Q: The target is the transposase IS200-like domain-containing protein from the Chryseobacterium group, possibly just one domain of it.

Target sequence: MINTESFEFDSVYHIFSHVNGKELIFREETNYQFFLKQLDKYILPIADIYSYCLLPNHFHVLLRFKNIEGVNVENEHQSLMKNFGNFLNSYAKAFNKRYNRKGALFLNAVKRKKISDEKYLLKVVHYIHNNPVNHGFVNNIDQWKHSSYNSYLNPEKESKLNRKEIMQYFDSLDVFKNYHHSNVEYDFLNLD

Starting minibinder sequence: MSKYWQPEDAGLSRNEQYDREYERWKAGQSDEPMTEEEERDFRAYFDGEPEDGETPEEFFESWQ

Predicted complex (target, then binder):
């Protein structure tokens, strides 16, 4: 599995960066904030975002592309990939200016896997939120402020995340939290 | 994006060829000049000159 499935309208994807070399894509707190700003500007108009995790050298996003009526495109994949590429280019331009850097920051088309199964959906959510622990950045998933986990803990606050779509699968916030602390096998994800 | 096609792409599907051409095109885009809008966003986040509305921290909170 090479994680290069075609993008389609009205479909759910786990999208993640292909990690190459030792270069960081987030060097300071403001980079994380700016990434979310660009995600809002470029991607929220065309997708519902369910989950994310931003780590110093890669990112993960779980989203569903909207079904955009009135748009007649010859190829859904090309349209959606172009939009996602514009998002990343906008971030990379700012990164290059900020650090007097040249060249591409994101070297390959994003890796992506279409999610068609509810069990896979919840396992991806688990994976994304546990990623900071699994990579050794923190000891507990609630300690990483650059993932969507803590947003789910505050359901009364309005958020740009579409949390309702995920929370419908859990009887309560406590069940959601217990799920996130349980063991889940990830072999099916074939990440990197 | 035809100038980004390469002989090794022959035999790939249409979408795979597009991905390869797009990757090559994208590699050059991060060195292009910023648009006026991109410059405003940059100053708001990296030069401490927020435009009207939310600071970066307030914007971050809108995801929480």
């Amino acid at each position: 599995m090479i994680n290069t499935e075609s993008f389609e309208f009205d479909s759910v994807y786990h999208i993640f960066s292909h990690v190459n070399g030792k270069e960081l894509i987030f060097r300071e707190e403001t980079n994380y904030q700016f990434f979310l700003k660009q995600l809002d500007k470029y991607i929220l108009p065309i997708a519902d975002i369910y989950s994310y995790c931003l780590l110093p050298n890669h990112f993960h996003v779980l989203l569903r592309f909207k079904n955009i009526e009135g748009v007649n495109v010859e190829n859904e994949h090309q349209s959606l990939m172009k939009n996602f590429g514009n998002f990343l280019n906008s971030y990379a331009k700012a990164f290059n200016k900020r650090y007097n850097r040249k060249g591409a920051l994101f070297l390959n088309a994003v890796k992506r896997k279409k999610i068609s199964d509810e069990k896979y959906l919840l396992k991806v959510v688990h994976y994304i939120h546990n990623n900071p622990v699994n990579h050794g950045f923190v000891n507990n998933i609630d300690q990483w402020k650059h993932s969507s986990y803590n947003s789910y803990l505050n359901p009364e606050k309005e958020s740009k995340l579409n949390r309702k779509e995920i929370m419908q699968y859990f009887d309560s916030l406590d069940v959601f939290k217990n799920y996130h602390h349980s063991n889940v096998e990830y072999d099916f994800l074939n990440l990197d | 994006m035809s100038k980004y096609w390469q002989p090794e792409d022959a035999g790939l599907s249409r979408n795979e060829q597009y991905d390869r051409e797009y990757e090559r095109w994208k590699a050059g885009q991060s060195d292009e000049p910023m648009t006026e809008e991109e410059e405003r966003d940059f100053r708001a986040y990296f030069d401490g000159e927020p435009e009207d509305g939310e600071t970066p921290e307030e914007f971050f909170e809108s995801w929480q």

A: All the structures and binding outcomes here are computed predictions, not measurements.

Q: Does the binder mutant with Y18N and F42L enhance predicted binding over the starting design?

A: No, it reduces predicted binding. Binder Y18 lies against target Q78 and M81, whereas the shorter asparagine meets only H77. Leucine at 42 keeps target A94 and K97 but loses R98. Giving up either ring may be the cost, and the starting design remains the running best.

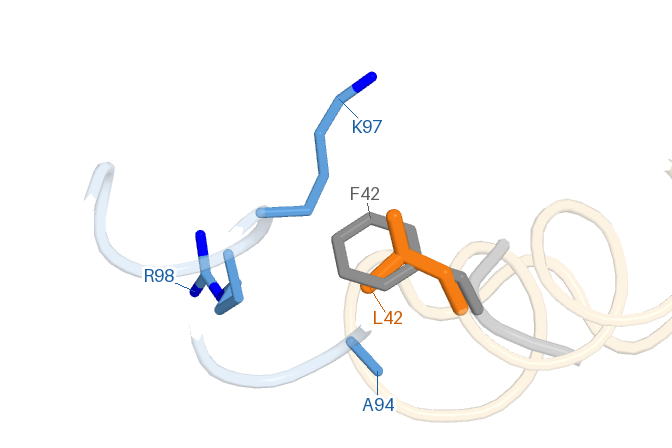
Binder F42L beside target A94, K97 and R98, with the old side chain gray, the new one orange and the target's residues blue. Throughout, dashed lines are the polar contacts of just the one model drawn; the text follows the consensus of the predictions, so the two can differ.

Q: Tell me whether S30L, M34K, E38K and F42Y together affect how the binder binds.

A: They seem to: predicted binding weakens greatly, and the mutant has no reliable placement on the target. Originally, binder S30 hydrogen-bonds to the target's G103 backbone, M34 and F42 rest against A94 and K97, and E38 pairs with K93. New lysines facing target lysines could repel, but no single substitution can be blamed.

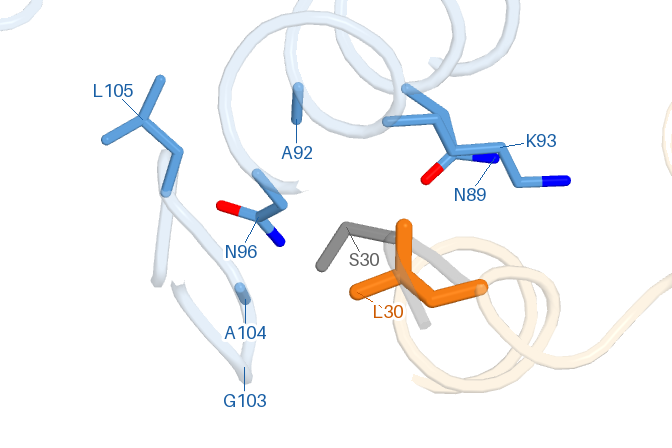
Binder S30L with target A92, N96 and G103.

Q: What do F42M and F46K do to the predicted strength of the complex?

A: They weaken it sharply. In the binder's second helix, F46 covers target T30, F34 and R98, while lysine only grazes R98, a like charge. Methionine at 42 loses target K97. This patch probably prefers rings, which offer broad surfaces to F34 and the long basic side chains.

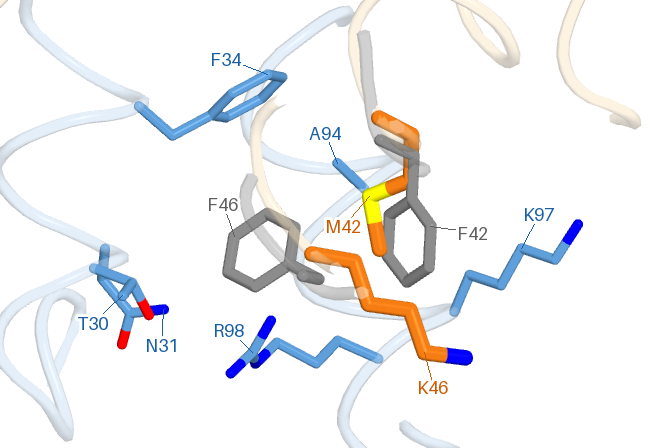
Binder F42M and F46K with target T30, F34, A94, K97 and R98.

Q: Answer with up, down, or flat: how do N15D and K26R affect predicted binding?

A: About flat. Both sit in the binder's first helix. Aspartate keeps N15's contacts with target S6 and H77 and adds a hydrogen bond to Q78. Arginine keeps K26's contacts with target F106 and N108, adding N89 and a bond to the F106 backbone. The extra contacts bring no clear gain, so neither substitution is kept.

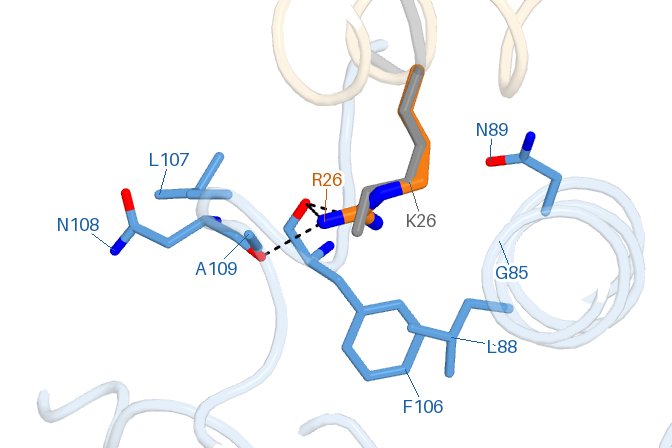
Binder K26R with target N89, F106 and N108.

Q: Does the N15H and K26M mutant enhance predicted binding?

A: Yes, it does, and it becomes the running best. Histidine stays by target S6 and H77 but now hydrogen-bonds to the T4 backbone. Methionine leaves target F106 and N108 to settle on G85 and N89. Glycine leaves a helix surface open, which may suit a flexible nonpolar side chain, though either substitution could supply the gain.

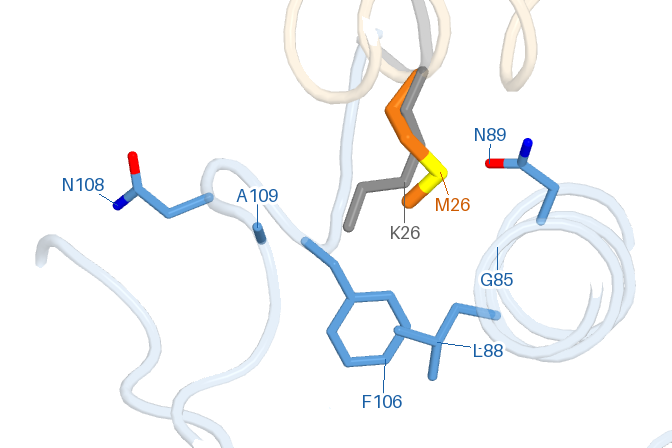
Binder K26M with target G85, N89, F106 and N108.

Q: Tell me whether E38D and E39Y affect binding.

A: They don't appear to in the prediction, and neither is kept. Binder E38 and E39 form salt bridges with target K93 and K97. Aspartate instead pairs with target K41 and hydrogen-bonds to the target's Q38 and Y42, while tyrosine leans on K97. Binder E37 loses its own bridge to K41, so gains and losses may cancel.

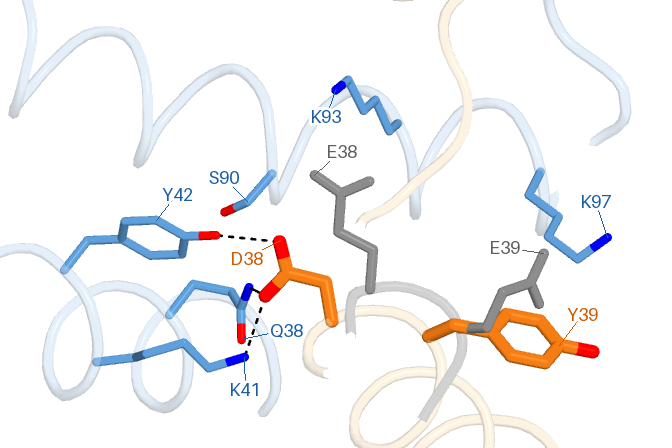
Binder E38D and E39Y with target Q38, K41, Y42, K93 and K97.

Q: What do H15N, Y22W, Q29I and F42Y do to the modelled strength of the complex?

A: They strengthen it, and all carry forward into the new running best. Tryptophan at 22 keeps target M81 and G85, trades A109 for V110, and donates a hydrogen bond to the M81 backbone. The restored N15 bonds to target S6 and Q78. Isoleucine at 29 still meets target N89, and tyrosine at 42 preserves the ring against A94, K97 and R98. Tryptophan is a plausible contributor, but its effect isn't isolated.

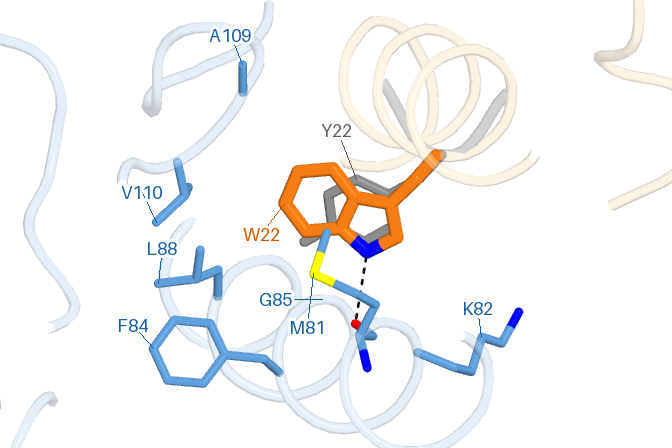
Binder Y22W with target M81, G85, A109 and V110.

Q: Up, down, or flat: how do E32P and E37M affect predicted binding?

A: Down. Proline in the binder's loop makes closer contact with target K93 than E32 does, but methionine cannot reproduce E37's salt bridge to target K41 and hardly reaches it. Binder S30 also loses its bond to the target's G103 backbone. The missing charge or a stiffened loop could be responsible.

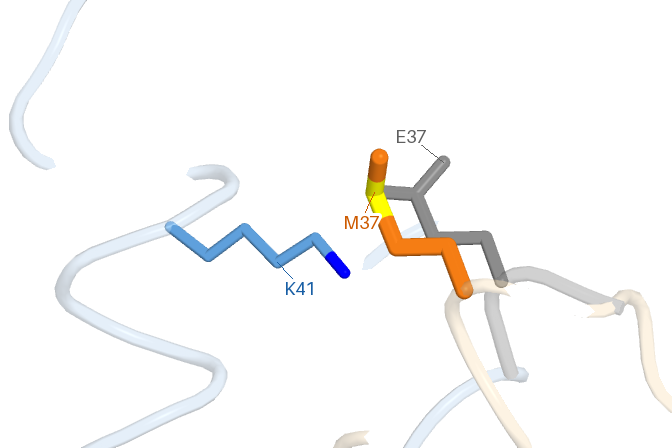
Binder E37M with target K41.

Q: Does the N15L and Y45P mutant enhance predicted binding?

A: No, it reduces it. Leucine touches target E5, S6 and H77 but cannot make N15's hydrogen bonds. Binder Y45 spans target T30, Q33, F34 and K37, of which proline retains just F34. Proline also tends to disrupt helices, so there are plausible costs at both positions.

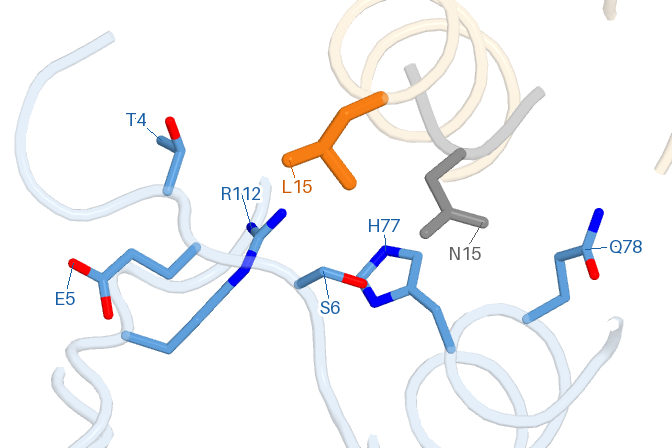
Binder N15L with target E5, S6, H77 and Q78.

Q: Tell me whether S30D and F59K affect binding.

A: They seem to: predicted binding improves, making this mutant the running best. Aspartate keeps S30's bond to the target's G103 backbone and shifts from A92 to K102. In the binder's third helix, lysine gives up F59's contact with target L36 but forms a salt bridge with D40, despite having target K160 nearby. Better charge matching at either site may explain the gain.

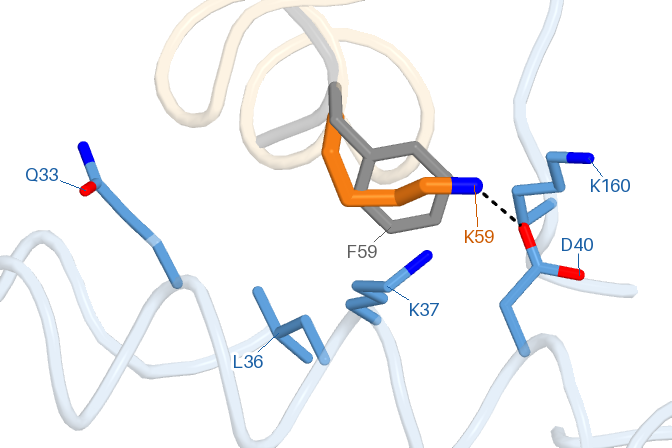
Binder F59K with target L36, K37, D40 and K160.

Q: What do M26Q, I29Q, M34L and K59V do to the predicted strength of the complex?

A: They weaken it greatly. Binder M26 covers target G85, L88 and N89, and I29 covers N89, A92, K93 and G103; the polar glutamines lose most of that packing. Leucine at 34 keeps target K93 and K97, while valine at 59 regains L36 but forfeits the D40 salt bridge. Lost nonpolar contact and lost charge pairing may both matter.

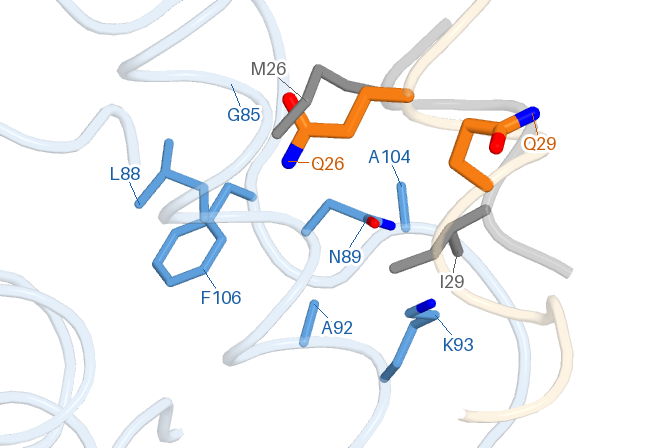
Binder M26Q and I29Q with target G85, L88, N89, A92 and K93.

Q: Up, down, or flat: how do Y18Q and Y42W affect predicted binding?

A: Down. Tryptophan keeps binder Y42's contacts with target A94, K97 and R98 and adds a bond to the A94 backbone. Glutamine at 18, like asparagine earlier, leaves target Q78 and M81 for H77. That makes position 18 the likelier culprit, though tryptophan isn't tested alone.

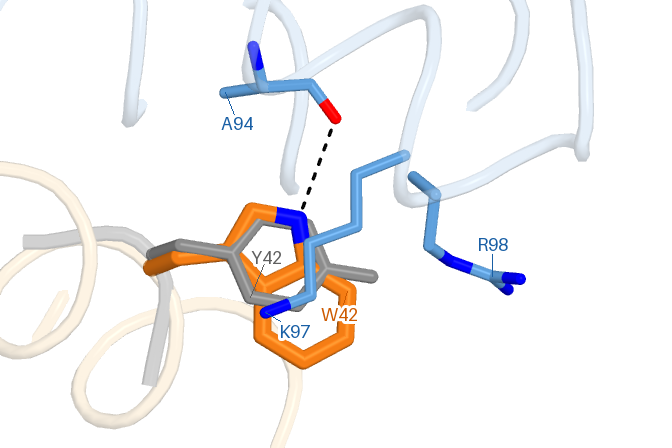
Binder Y42W with target A94, K97 and R98.

Q: Does the E23F and D30E mutant enhance predicted binding?

A: No, it reduces it severely. Phenylalanine adds target M81 and L88 to E23's contact with A109, but binder Y18 loses its hold on M81. The longer glutamate at 30 leaves target K102 and G103 for A92 and the L105 backbone. Either substitution may unsettle the first helix.

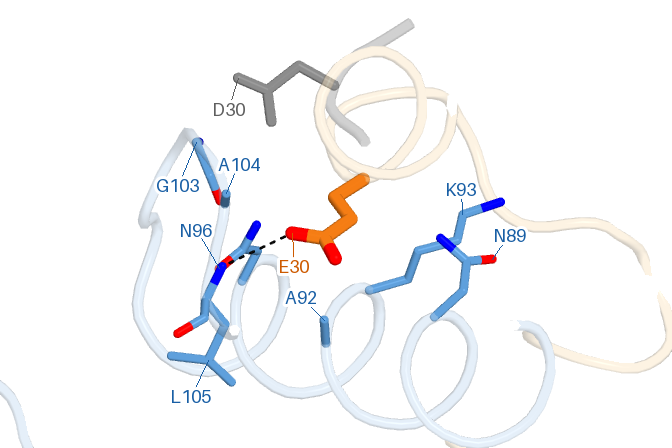
Binder D30E with target A92, G103 and L105.

Q: Tell me whether D30E paired with F60D affects binding.

A: It seems to: predicted binding weakens. Glutamate only brushes target K102 and G103, again missing D30's backbone bond, which suggests that length matters here. Binder F60 rests on target L36 and K145, whereas aspartate, a poor partner for leucine, touches only Q33. Their separate costs are unknown.

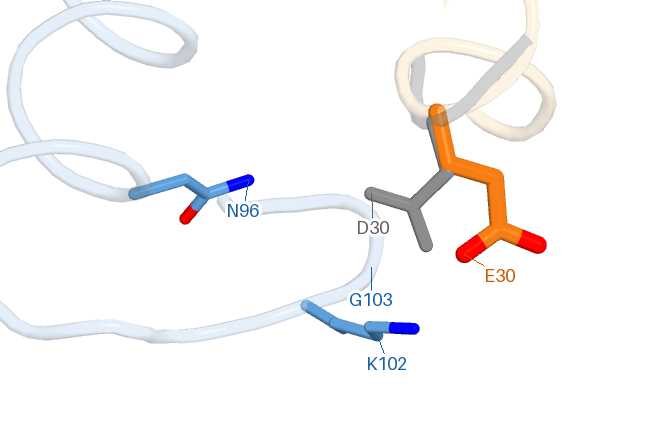
Binder D30E with target K102 and G103.

Q: What do N15S and Q64E do to the modelled strength of the complex?

A: They weaken it markedly. Serine keeps target H77 but loses N15's bonds to S6 and Q78. At the binder's C-terminus, glutamate keeps Q64's backbone bond to target S151 but loses the bond to Y52. Both ends of the interface shed hydrogen bonds, though that may not fully explain so large a drop.

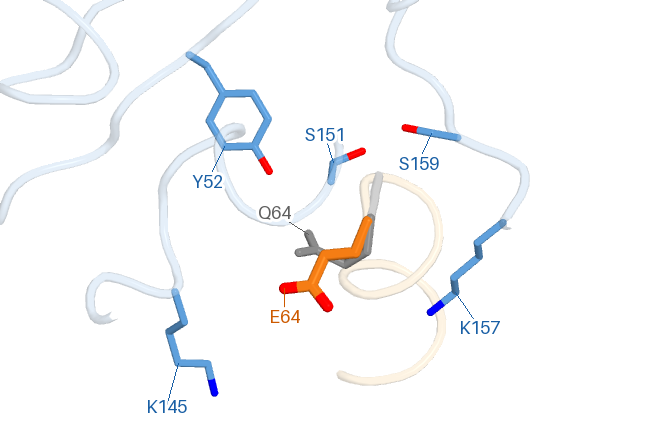
Binder Q64E with target Y52 and S151.

Q: Up, down, or flat: how do Y18W and W63L affect predicted binding?

A: Down. Tryptophan at 18 touches target H77 and Q78 but misses M81. Binder W63 fills a largely nonpolar pocket lined by target L36, L39, L44, I49, Y52 and L161, and hydrogen-bonds to the L36 backbone. Leucine loses that bond and the packing against L36, L44 and Y52, so it probably underfills the pocket.

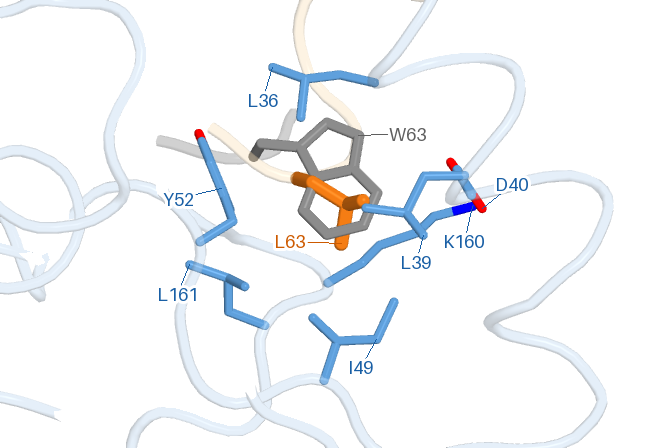
Binder W63L with target L36, L39, I49, Y52 and L161.

Q: Does the E32P and E57W mutant enhance predicted binding?

A: No, it reduces it greatly. In the running best, binder E32 forms a salt bridge with target K93, which proline cannot make. Binder E57 only skims target Q33, and tryptophan finds no stable partner. These local changes hardly explain so large a fall; proline may also distort the loop.

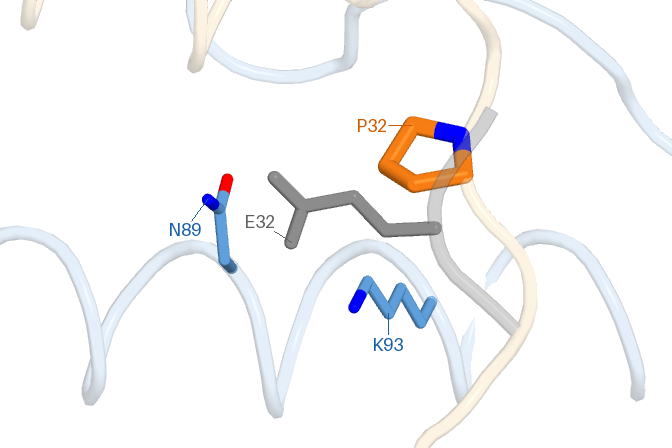
Binder E32P with target N89 and K93.

Q: Tell me whether D41F and Q64R affect binding.

A: They seem to: predicted binding weakens. Phenylalanine lies against target F34, K37 and K41 but cannot replace binder D41's salt bridges to those lysines. Arginine loses Q64's bonds to target Y52 and S151 and sits loosely near K145 and K157. Both substitutions make the binder less negative beside basic target residues, which may be the cost.

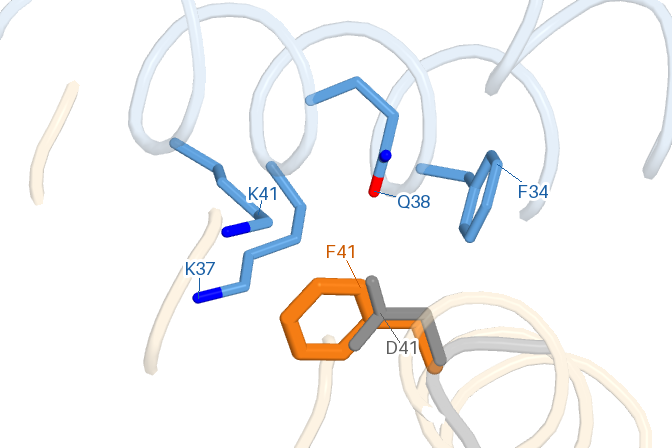
Binder D41F with target F34, K37 and K41.

Q: Which design is best overall?

A: The mutant that introduces S30D and F59K, which is predicted to bind far better than the start. It carries Y22W, K26M, Q29I, S30D, F42Y and F59K, with position 15 back at asparagine.

Final sequence: MSKYWQPEDAGLSRNEQYDREWERWMAGIDDEPMTEEEERDYRAYFDGEPEDGETPEEKFESWQ

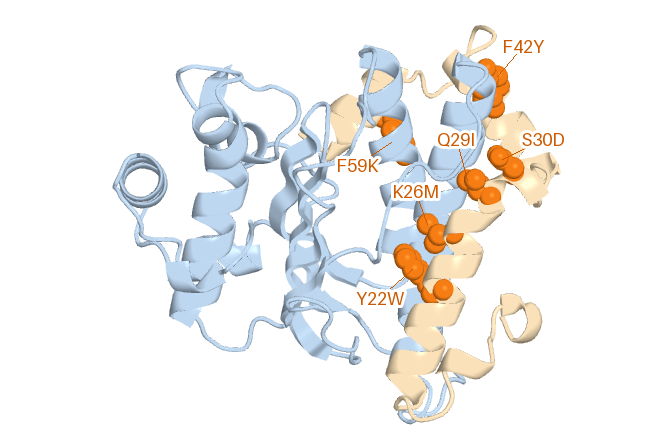
The whole final complex, with the target pale blue, the binder pale orange and the side chains that differ from the start as orange spheres.

Q: What does this target want from a binder?

A: The predictions favor three contact regions, although the grouped substitutions leave each residue's share uncertain. On the binder's first helix, they favor a hydrogen-bonding side chain such as asparagine at 15, tyrosine at 18, and nonpolar W22, M26 and I29 along the target helix from M81 to K93. A short aspartate at 30 suits the target's K102 and G103.

In the loop and second helix, they favor acids at binder 32, 37 and 41 facing target K93, K41 and K37, with more latitude at 38 and 39. Rings at binder 42, 45 and 46 cover the surface around target F34, A94 and R98.

Toward the C-terminus, they favor binder K59 beside target D40, F60 on L36, W63 in its nonpolar pocket and Q64 bonded to Y52.

They argue against shrinking those aromatic side chains, adding positive charge opposite the target's basic patch without an acidic partner, lengthening binder D30, putting glutamine at both 26 and 29, and placing proline at 32 or 45.